Side-chain variation in a nanobody designed against a SnoaL-like protein

The target is a SnoaL-like domain-containing protein from Flavobacteriaceae.

Target sequence: MTTQEVADKLVSLCREGKYPEAYGLYANDAVSIEMPGVPNEVTEGLDNILKGFEQWASMIEESHGGTVGDPVVAGNHFVVPMTSDVTFKDGRRVNMEELSMYQVEGGKIKKASFHYDPTTMF

Starting nanobody, numbered sequentially along the chain: EVQLVESGGGLVQPGGSLTLSCAASGSTSSIYIMAWYRQAPGKKRELVAGILADGDTKYMDSVKGRFTISRDNAKNSVYLQMNSLRAEDTAVYYCAALGDYKYPESYWGQGTLVTVSS

Here is the predicted structure of the unmutated complex.
Amino acid sequence: MTTQEVADKLVSLCREGKYPEAYGLYANDAVSIEMPGVPNEVTEGLDNILKGFEQWASMIEESHGGTVGDPVVAGNHFVVPMTSDVTFKDGRRVNMEELSMYQVEGGKIKKASFHYDPTTMF
Amino acid sequence: EVQLVESGGGLVQPGGSLTLSCAASGSTSSIYIMAWYRQAPGKKRELVAGILADGDTKYMDSVKGRFTISRDNAKNSVYLQMNSLRAEDTAVYYCAALGDYKYPESYWGQGTLVTVSS
């Protein structure tokens, strides 16, 4: 798959809520990177990335929806603007707005990095 | 396994000042987001001020210019300097160590009462 094809497939699957299938686009040794200095800033390996997603999902009391924007592709990278509006089990309601950037190698996502304002977690 | 202990609450006249302190203990090496919330009787708990490990801050509009949040990462402590206090600031103030988006588990203190009254 080309970088454009990976980007289009990822966006399609995320828009349909097919998150396990979207992670199928990841290489097994992929790396996920959050904002500098956050706890668990770097997660190495697809198994650990999936564990992180499962833990995140377990803390949600209610999802109020979200958006998955159109991808912007440059070389072996693409960026997707995303939003997610959730209430966590501790009662916080957070509308996260982020740019999700992906590096593609050999038709698979090798690196995902997420860029957001951490003060939205207040 | 993070424990938070607030102190510094009390009775103060309008226009007065207080400093709230919160010390974190336990598994503190991963604390990135610290905040002060408050809850008045019959009202929802609301964010007062938050501070990131790098020092970036956020304030609710009604306290901007009057309250200052600060943090000492070496002591795992957060402070709220409250100046020009008003009766509307009367509440129980809670320290929080907030989880990030990916690991949203948060820890809360017991609260310290601030009463602003003539």
């Amino acid at each position: 798959m080309t970088t454009q094809e990976v980007a289009d497939k990822l966006v399609s699957l995320c828009r349909e809520g097919k998150y396990p299938e979207a992670y199928g686009l990841y290489a097994n040794d992929a790396v996920s990177i959050e904002m500098p200095g956050v706890p668990n800033e770097v997660t190495e390996g697809l198994d650990n990335i999936l564990k992180g997603f499962e833990q995140w999902a377990s803390m949600i009391e209610e999802s109020h929806g979200g958006t998955v924007g159109d991808p912007v592709v440059a070389g072996n990278h693409f960026v997707v603007p995303m939003t997610s509006d959730v209430t966590f089990k501790d009662g916080r309601r957070v509308n996260m707005e982020e740019l999700s950037m992906y590096q593609v190698e050999g038709g698979k996502i090798k690196k995902a990095s997420f860029h957001y304002d951490p003060t939205t977690m207040f | 396994e993070v424990q938070l202990v607030e102190s510094g609450g009390g009775l103060v006249q309008p226009g007065g000042s207080l400093t709230l302190s919160c010390a974190a203990s336990g598994s503190t090496s991963s604390i990135y987001i610290m905040a002060w919330y408050r809850q008045a009787p019959g009202k929802k708990r609301e964010l007062v001020a938050g501070i990131l490990a790098d020092g970036d801050t956020k304030y609710m509009d009604s306290v901007k210019g009057r309250f200052t949040i600060s943090r000492d990462n070496a002591k795992n402590s957060v402070y709220l300097q409250m100046n020009s206090l008003r009766a509307e600031d009367t509440a129980v103030y809670y320290c929080a160590a907030l989880g990030d988006y990916k690991y949203p588990e948060s820890y809360w203190g017991q609260g310290t009462l601030v009463t602003v009254s003539s």

All structures and binding effects described here are computed, and none has been measured.

1. The p.Gly50Leu + p.Ser106Asn variant is predicted to bind far worse than the starting nanobody, which remains the working design. Binder Gly50 in CDR2 grazes target Phe122, while Ser106 in CDR3 hydrogen-bonds to target Asp90 and Arg92. The candidate cannot be placed reliably on the target, so its contacts are unknown.

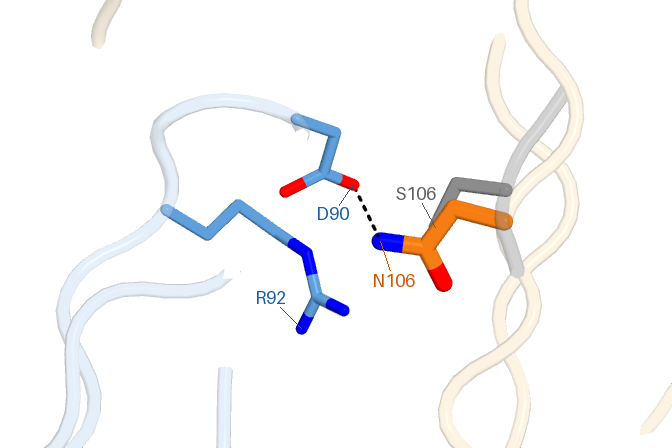
The p.Ser106Asn swap, with the old side chain gray, the new one orange, and target Asp90 and Arg92 blue. Throughout, dashed lines are the polar contacts of just the one model drawn; the text counts only contacts that most of the models share.

2. The p.Tyr103Phe + p.Ser106Gln variant is expected to bind less tightly than the working design. Binder Tyr103 in CDR3 rests against target Asn40, Gly52 and Gln55. The swaps remove its hydroxyl and lengthen residue 106, but no dependable structure shows which matters.

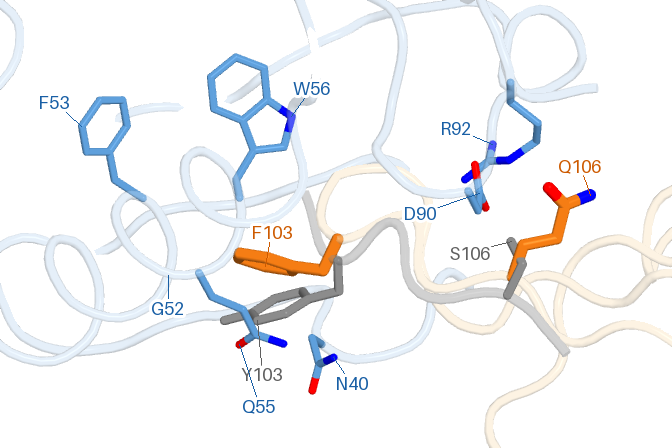
The p.Tyr103Phe + p.Ser106Gln swaps with target Asn40, Gly52, Gln55, Asp90 and Arg92.

3. With p.Leu98Phe + p.Asp100Ser in CDR3, predicted affinity increases, and this candidate becomes the working design. Binder Phe98 keeps leucine's contact with target Arg92 but leaves Phe122. Binder Ser100, like the aspartate, only brushes the surface, while neighboring Tyr101 gains target Val94. An aromatic face may suit arginine's flat, charged group, or removing an acid may help; the two effects are not separated.

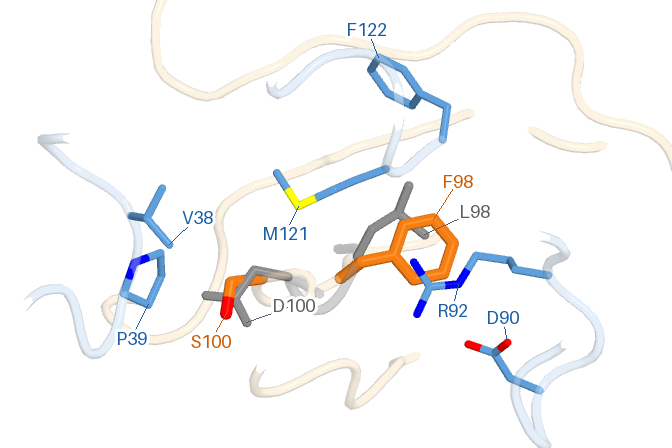
The p.Leu98Phe + p.Asp100Ser swaps with target Val38, Pro39, Arg92, Met121 and Phe122.

4. The p.Ser100Met + p.Tyr103Trp variant binds worse in the model. Methionine reaches target Val38, Tyr116, Pro118 and Met121, and tryptophan loses target Gly52. Binder Tyr101 also parts from target Trp56 and Phe88, suggesting that the added bulk disturbs more valuable packing than it supplies.

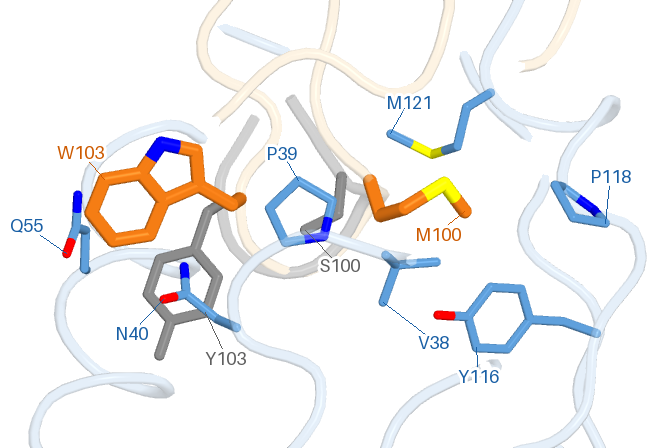
The p.Ser100Met + p.Tyr103Trp swaps with target Val38, Asn40, Gln55, Tyr116 and Met121.

5. The p.Phe98Asn + p.Tyr101Thr variant is predicted to bind less tightly than the working design. Binder Tyr101 occupies a hydrophobic pocket of target Trp56, Phe88, Val94, Met96 and Met121. Threonine retains only Met121 of these, although it hydrogen-bonds to target Tyr116, and asparagine scarcely reaches target Arg92. Lost aromatic packing is the likely cost.

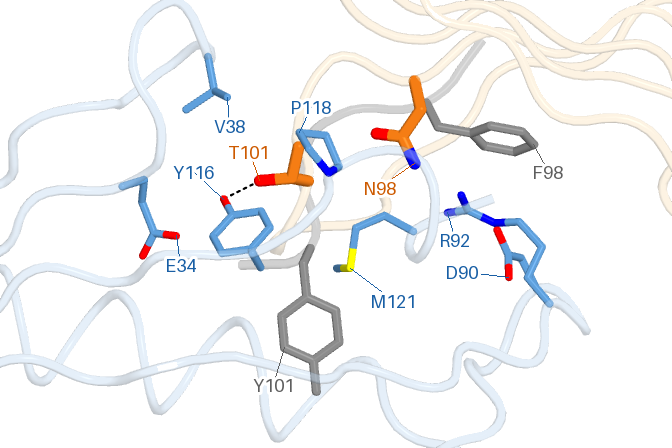
The p.Phe98Asn + p.Tyr101Thr swaps with target Arg92, Tyr116 and Met121.

6. With p.Tyr32Ile + p.Lys102Asn, computed affinity roughly matches that of the working design, which is retained. In CDR1, isoleucine keeps target Val38 and Pro39 but gives up Gly37, Pro118 and Met121. In CDR3, asparagine replaces lysine's packing against target Glu34 with hydrogen bonds to target Glu34 and Glu98, and touches Phe114. Gains and losses may cancel.

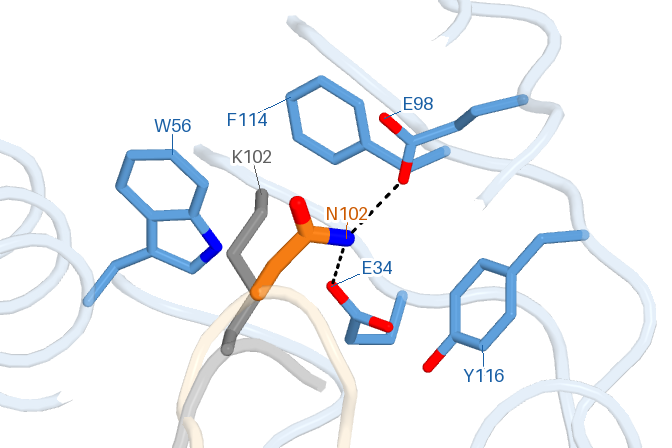
The p.Lys102Asn swap with target Glu34, Glu98 and Phe114.

7. The p.Gly50Ser + p.Ser106Lys variant is predicted to bind far worse. Binder Ser106 had hydrogen-bonded to target Asp90, and lysine could be repelled by nearby target Arg92. Without a trustworthy structure, neither this nor crowding at binder position 50 can be established.

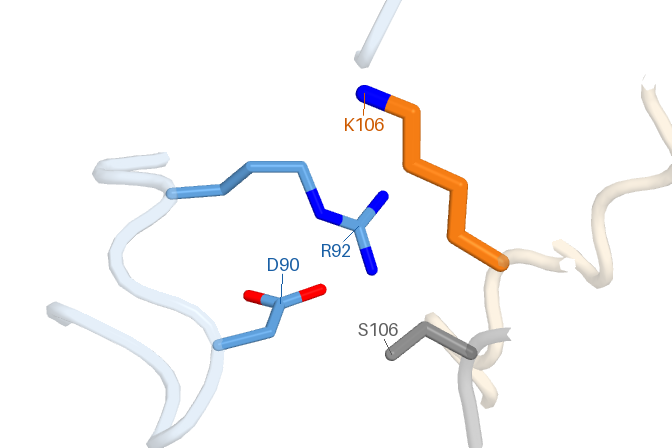
The p.Ser106Lys swap with target Asp90 and Arg92.

8. The p.Lys58Trp + p.Pro104Met variant is expected to bind less tightly. In CDR2, tryptophan meets target Phe122 as lysine did. In CDR3, methionine keeps target Met59 and Phe88 but loses proline's contact with target Trp56 and backbone hydrogen bond to Arg92. Binder Tyr101 also loses part of its pocket, so proline's rigidity may support the loop.

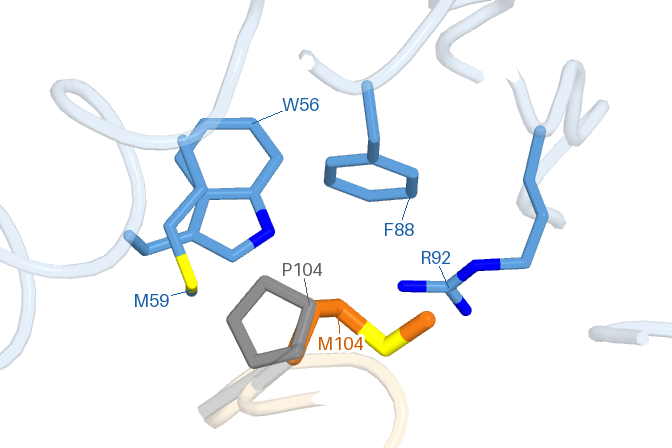
The p.Pro104Met swap with target Trp56, Met59, Phe88 and Arg92.

9. With p.Tyr32Trp + p.Gly50Val, predicted affinity falls sharply. Tryptophan retains only target Val38 and Pro39 from tyrosine's contacts. Valine hardly meets the target, yet binder Leu52 and Lys58 both lose target Phe122, suggesting that a side chain at position 50 displaces this part of CDR2.

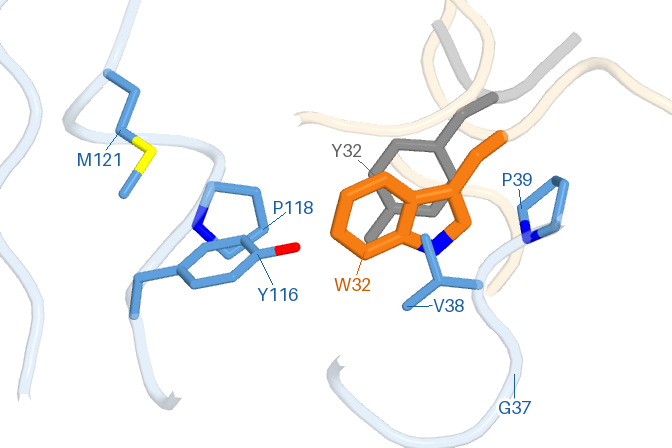
The p.Tyr32Trp swap with target Gly37, Val38, Pro39, Pro118 and Met121.

10. The p.Ile51Tyr + p.Ser100Tyr variant binds far worse in the model. Binder Ile51 in CDR2 only skims target Phe122, as binder Ser100 does target Val38, Pro39 and Met121. Either ring might be hard to accommodate, but the modelled complex is too uncertain to explain the loss.

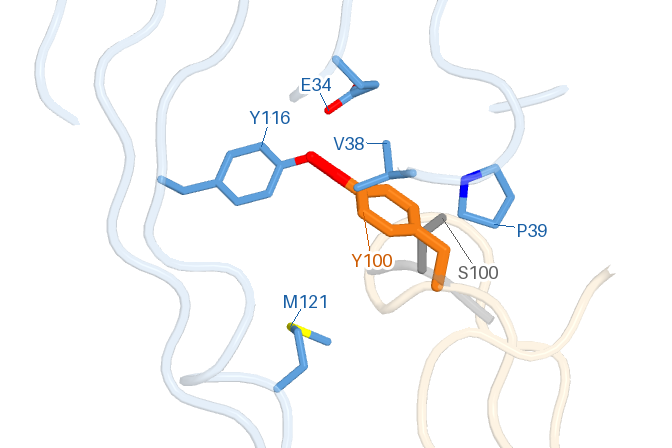
The p.Ser100Tyr swap with target Val38, Pro39 and Met121.

11. The p.Phe98His + p.Ser100Ile variant is predicted to bind less tightly. Histidine adds a hydrogen bond to target Arg92 while preserving the packing there, and isoleucine settles against target Glu34 and Val38. However, binder Tyr103 loses target Gly52 and Gln55, which may outweigh these local gains.

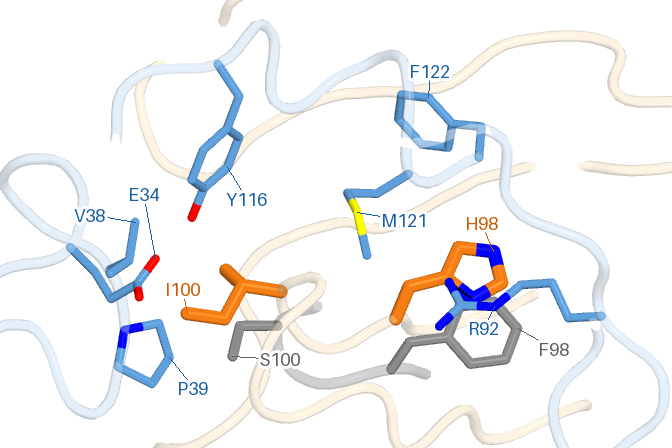
The p.Phe98His + p.Ser100Ile swaps with target Glu34, Val38 and Arg92.

12. With p.Ile33Tyr + p.Ser100Trp, computed affinity drops greatly. In CDR1, tyrosine preserves isoleucine's contacts with target Met121 and Phe122 and adds hydrogen bonds, while tryptophan covers target Val38, Pro39 and Tyr116. Binder Tyr101 loses target Trp56, Phe88 and Val94, again suggesting that nearby bulk unseats it.

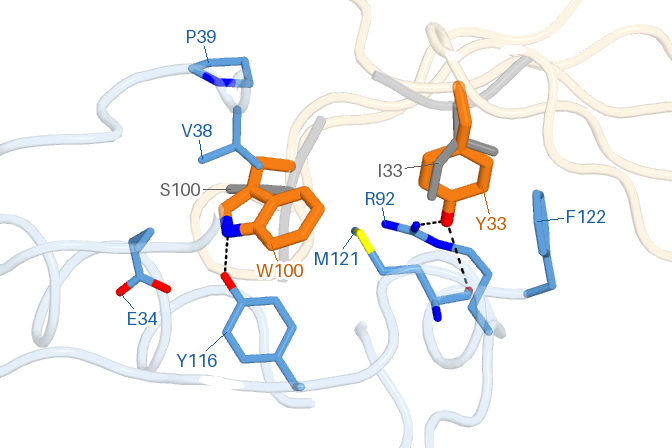
The p.Ile33Tyr + p.Ser100Trp swaps with target Val38, Arg92, Tyr116, Met121 and Phe122.

13. The p.Ile51Tyr + p.Phe98Gln variant is expected to bind about as well as the working design and is not adopted. Tyrosine makes no lasting target contact, while glutamine trades target Arg92 for Phe122. Tolerance of binder Tyr51 here points toward Tyr100 as the liability in candidate 10.

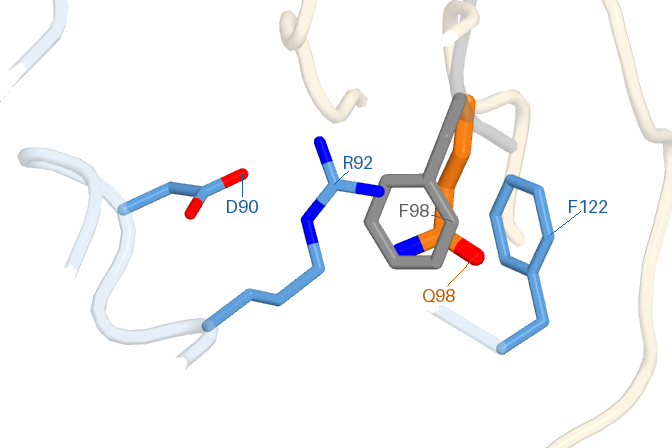
The p.Phe98Gln swap with target Asp90, Arg92 and Phe122.

14. The p.Gly50Phe + p.Glu105Ala variant is predicted to bind worse. Phenylalanine reaches target Thr119 and Phe122, apparently at its neighbors' expense: binder Leu52 loses both, and binder Lys58 loses the latter. In CDR3, alanine also forfeits glutamate's packing against target Met59.

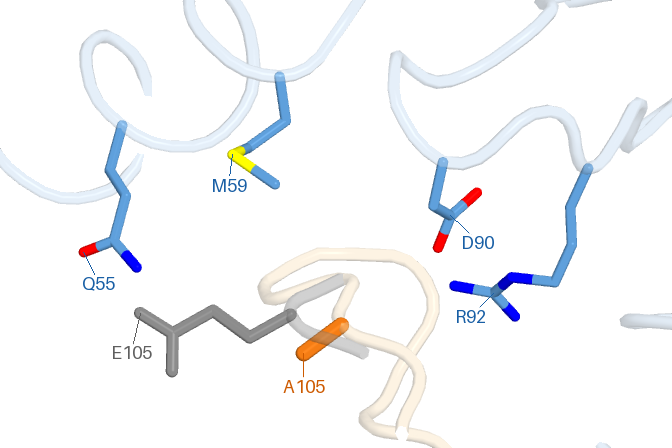
The p.Glu105Ala swap with target Met59, Asp90 and Arg92.

15. With p.Ala53Leu + p.Tyr103Arg, predicted affinity increases, and both swaps enter the working design. Arginine leaves target Gly52 and Gln55 but stays against Asn40, hydrogen-bonding to its backbone and to target Thr43. A long hydrogen-bond donor plausibly suits this polar patch. In CDR2, leucine lightly touches target Gly37 and Pro39, where alanine had no stable contact, and may also contribute.

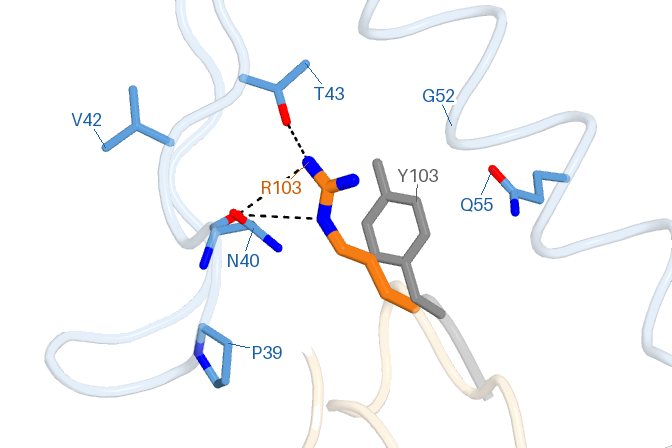
The p.Tyr103Arg swap with target Asn40, Thr43, Gly52 and Gln55.

16. The p.Ser100Met + p.Tyr101Leu variant binds far worse in the model. Methionine removes the hydrogen bond that binder Ser100 now makes to target Glu34. Leucine keeps target Met96, Tyr116 and Met121 but loses tyrosine's packing with Trp56, Phe88 and Val94, so a smaller hydrophobic side chain seems unable to fill the pocket.

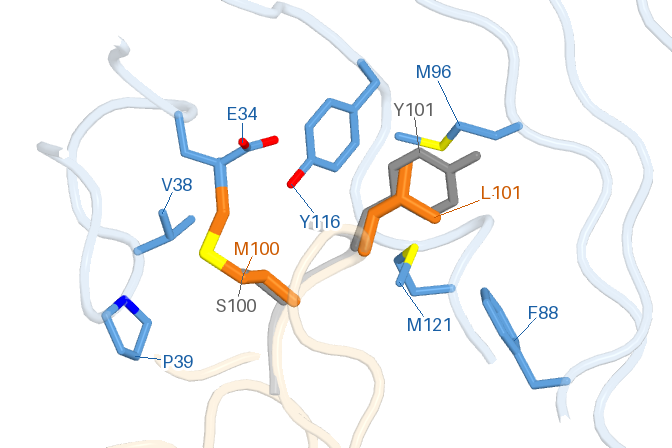
The p.Ser100Met + p.Tyr101Leu swaps with target Glu34, Phe88, Met96, Tyr116 and Met121.

17. The p.Lys58Leu + p.Ser106Arg variant is expected to bind far less tightly. Leucine preserves lysine's contact with target Phe122. Arginine abandons serine's hydrogen bond to target Asp90 and lies against target Arg92, making charge repulsion a likely cause.

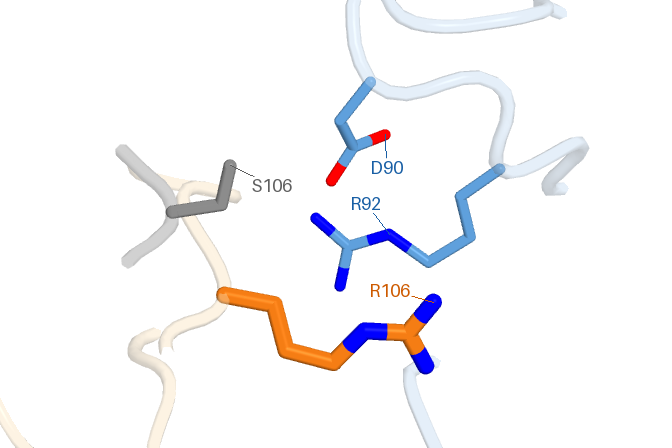
The p.Ser106Arg swap with target Asp90 and Arg92.

18. With p.Leu52Met + p.Ser106Lys, computed affinity decreases steeply. Methionine keeps target Pro118 but exchanges Phe122 for Thr119. Lysine loses the bond to target Asp90 and brings its positive charge beside Arg92, consistent with the repulsion inferred for candidate 17.

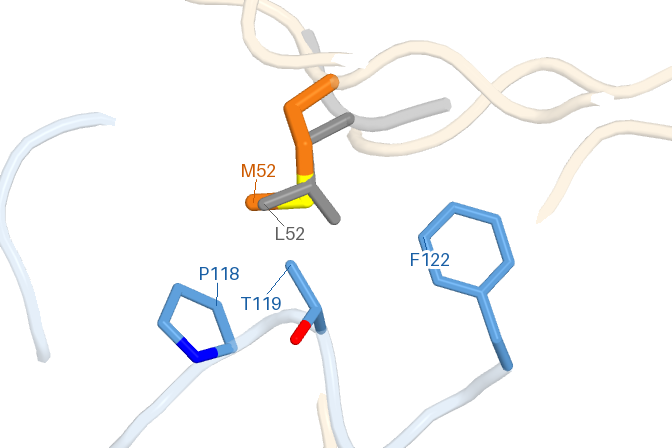
The p.Leu52Met swap with target Pro118, Thr119 and Phe122.

19. The p.Ser30Gly + p.Ser106Tyr variant is predicted to bind better and becomes the working design. Tyrosine replaces serine's hydrogen bond with broader packing across target Met59, Lys89 and Asp90, while binder framework residue Trp108 now hydrogen-bonds to target Asp90 and rests against Arg92. The serine bond therefore appears replaceable. In CDR1, glycine grazes target Pro39 and Asn40 as serine did, and its contribution is unresolved.

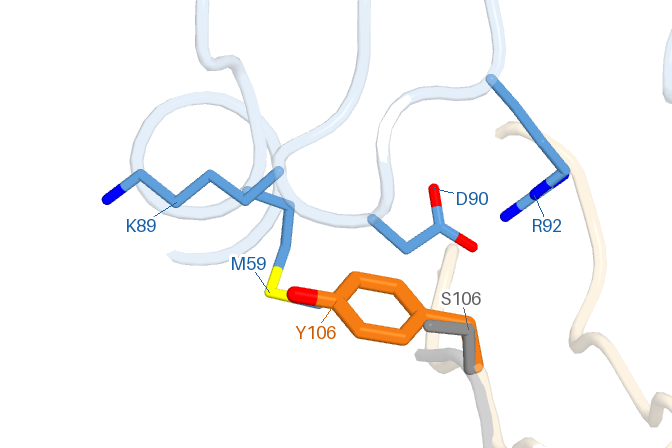
The p.Ser106Tyr swap with target Met59, Lys89, Asp90 and Arg92.

Candidate 19 is the best design overall, with a confidently modelled interface and far better predicted binding than the start. It carries p.Ser30Gly + p.Ala53Leu + p.Leu98Phe + p.Asp100Ser + p.Tyr103Arg + p.Ser106Tyr.

Final sequence: EVQLVESGGGLVQPGGSLTLSCAASGSTSGIYIMAWYRQAPGKKRELVAGILLDGDTKYMDSVKGRFTISRDNAKNSVYLQMNSLRAEDTAVYYCAAFGSYKRPEYYWGQGTLVTVSS

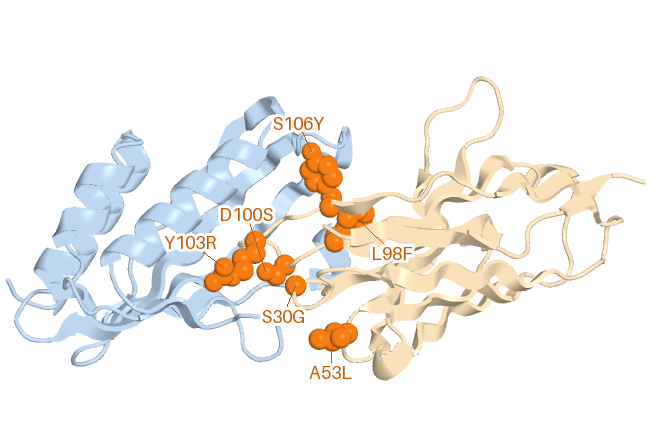
The final complex, with the target pale blue, the binder pale orange, and side chains that differ from the start as orange spheres.

Because the swaps come in pairs, individual preferences remain inferences. The predictions favor a CDR3 that seats Tyr101 in the hydrophobic pocket around target Trp56 and Phe88, supported by a small Ser100 and a rigid Pro104. Around this core, they favor a long hydrogen-bond donor at binder position 103 for target Asn40 and Thr43, and a neutral aromatic residue at 106 beside target Asp90. Binder Phe98 suits target Arg92, although glutamine appears tolerated, and either lysine or asparagine at 102 can face target Glu34 and Glu98. A second patch relies on nonpolar packing by binder Ile33, Leu47, Leu52 and the Lys58 carbon chain around target Phe122. The predictions disfavor replacing binder Gly50, adding bulk at 100, shrinking Tyr101 or placing a positive charge at 106, even where such changes create new contacts.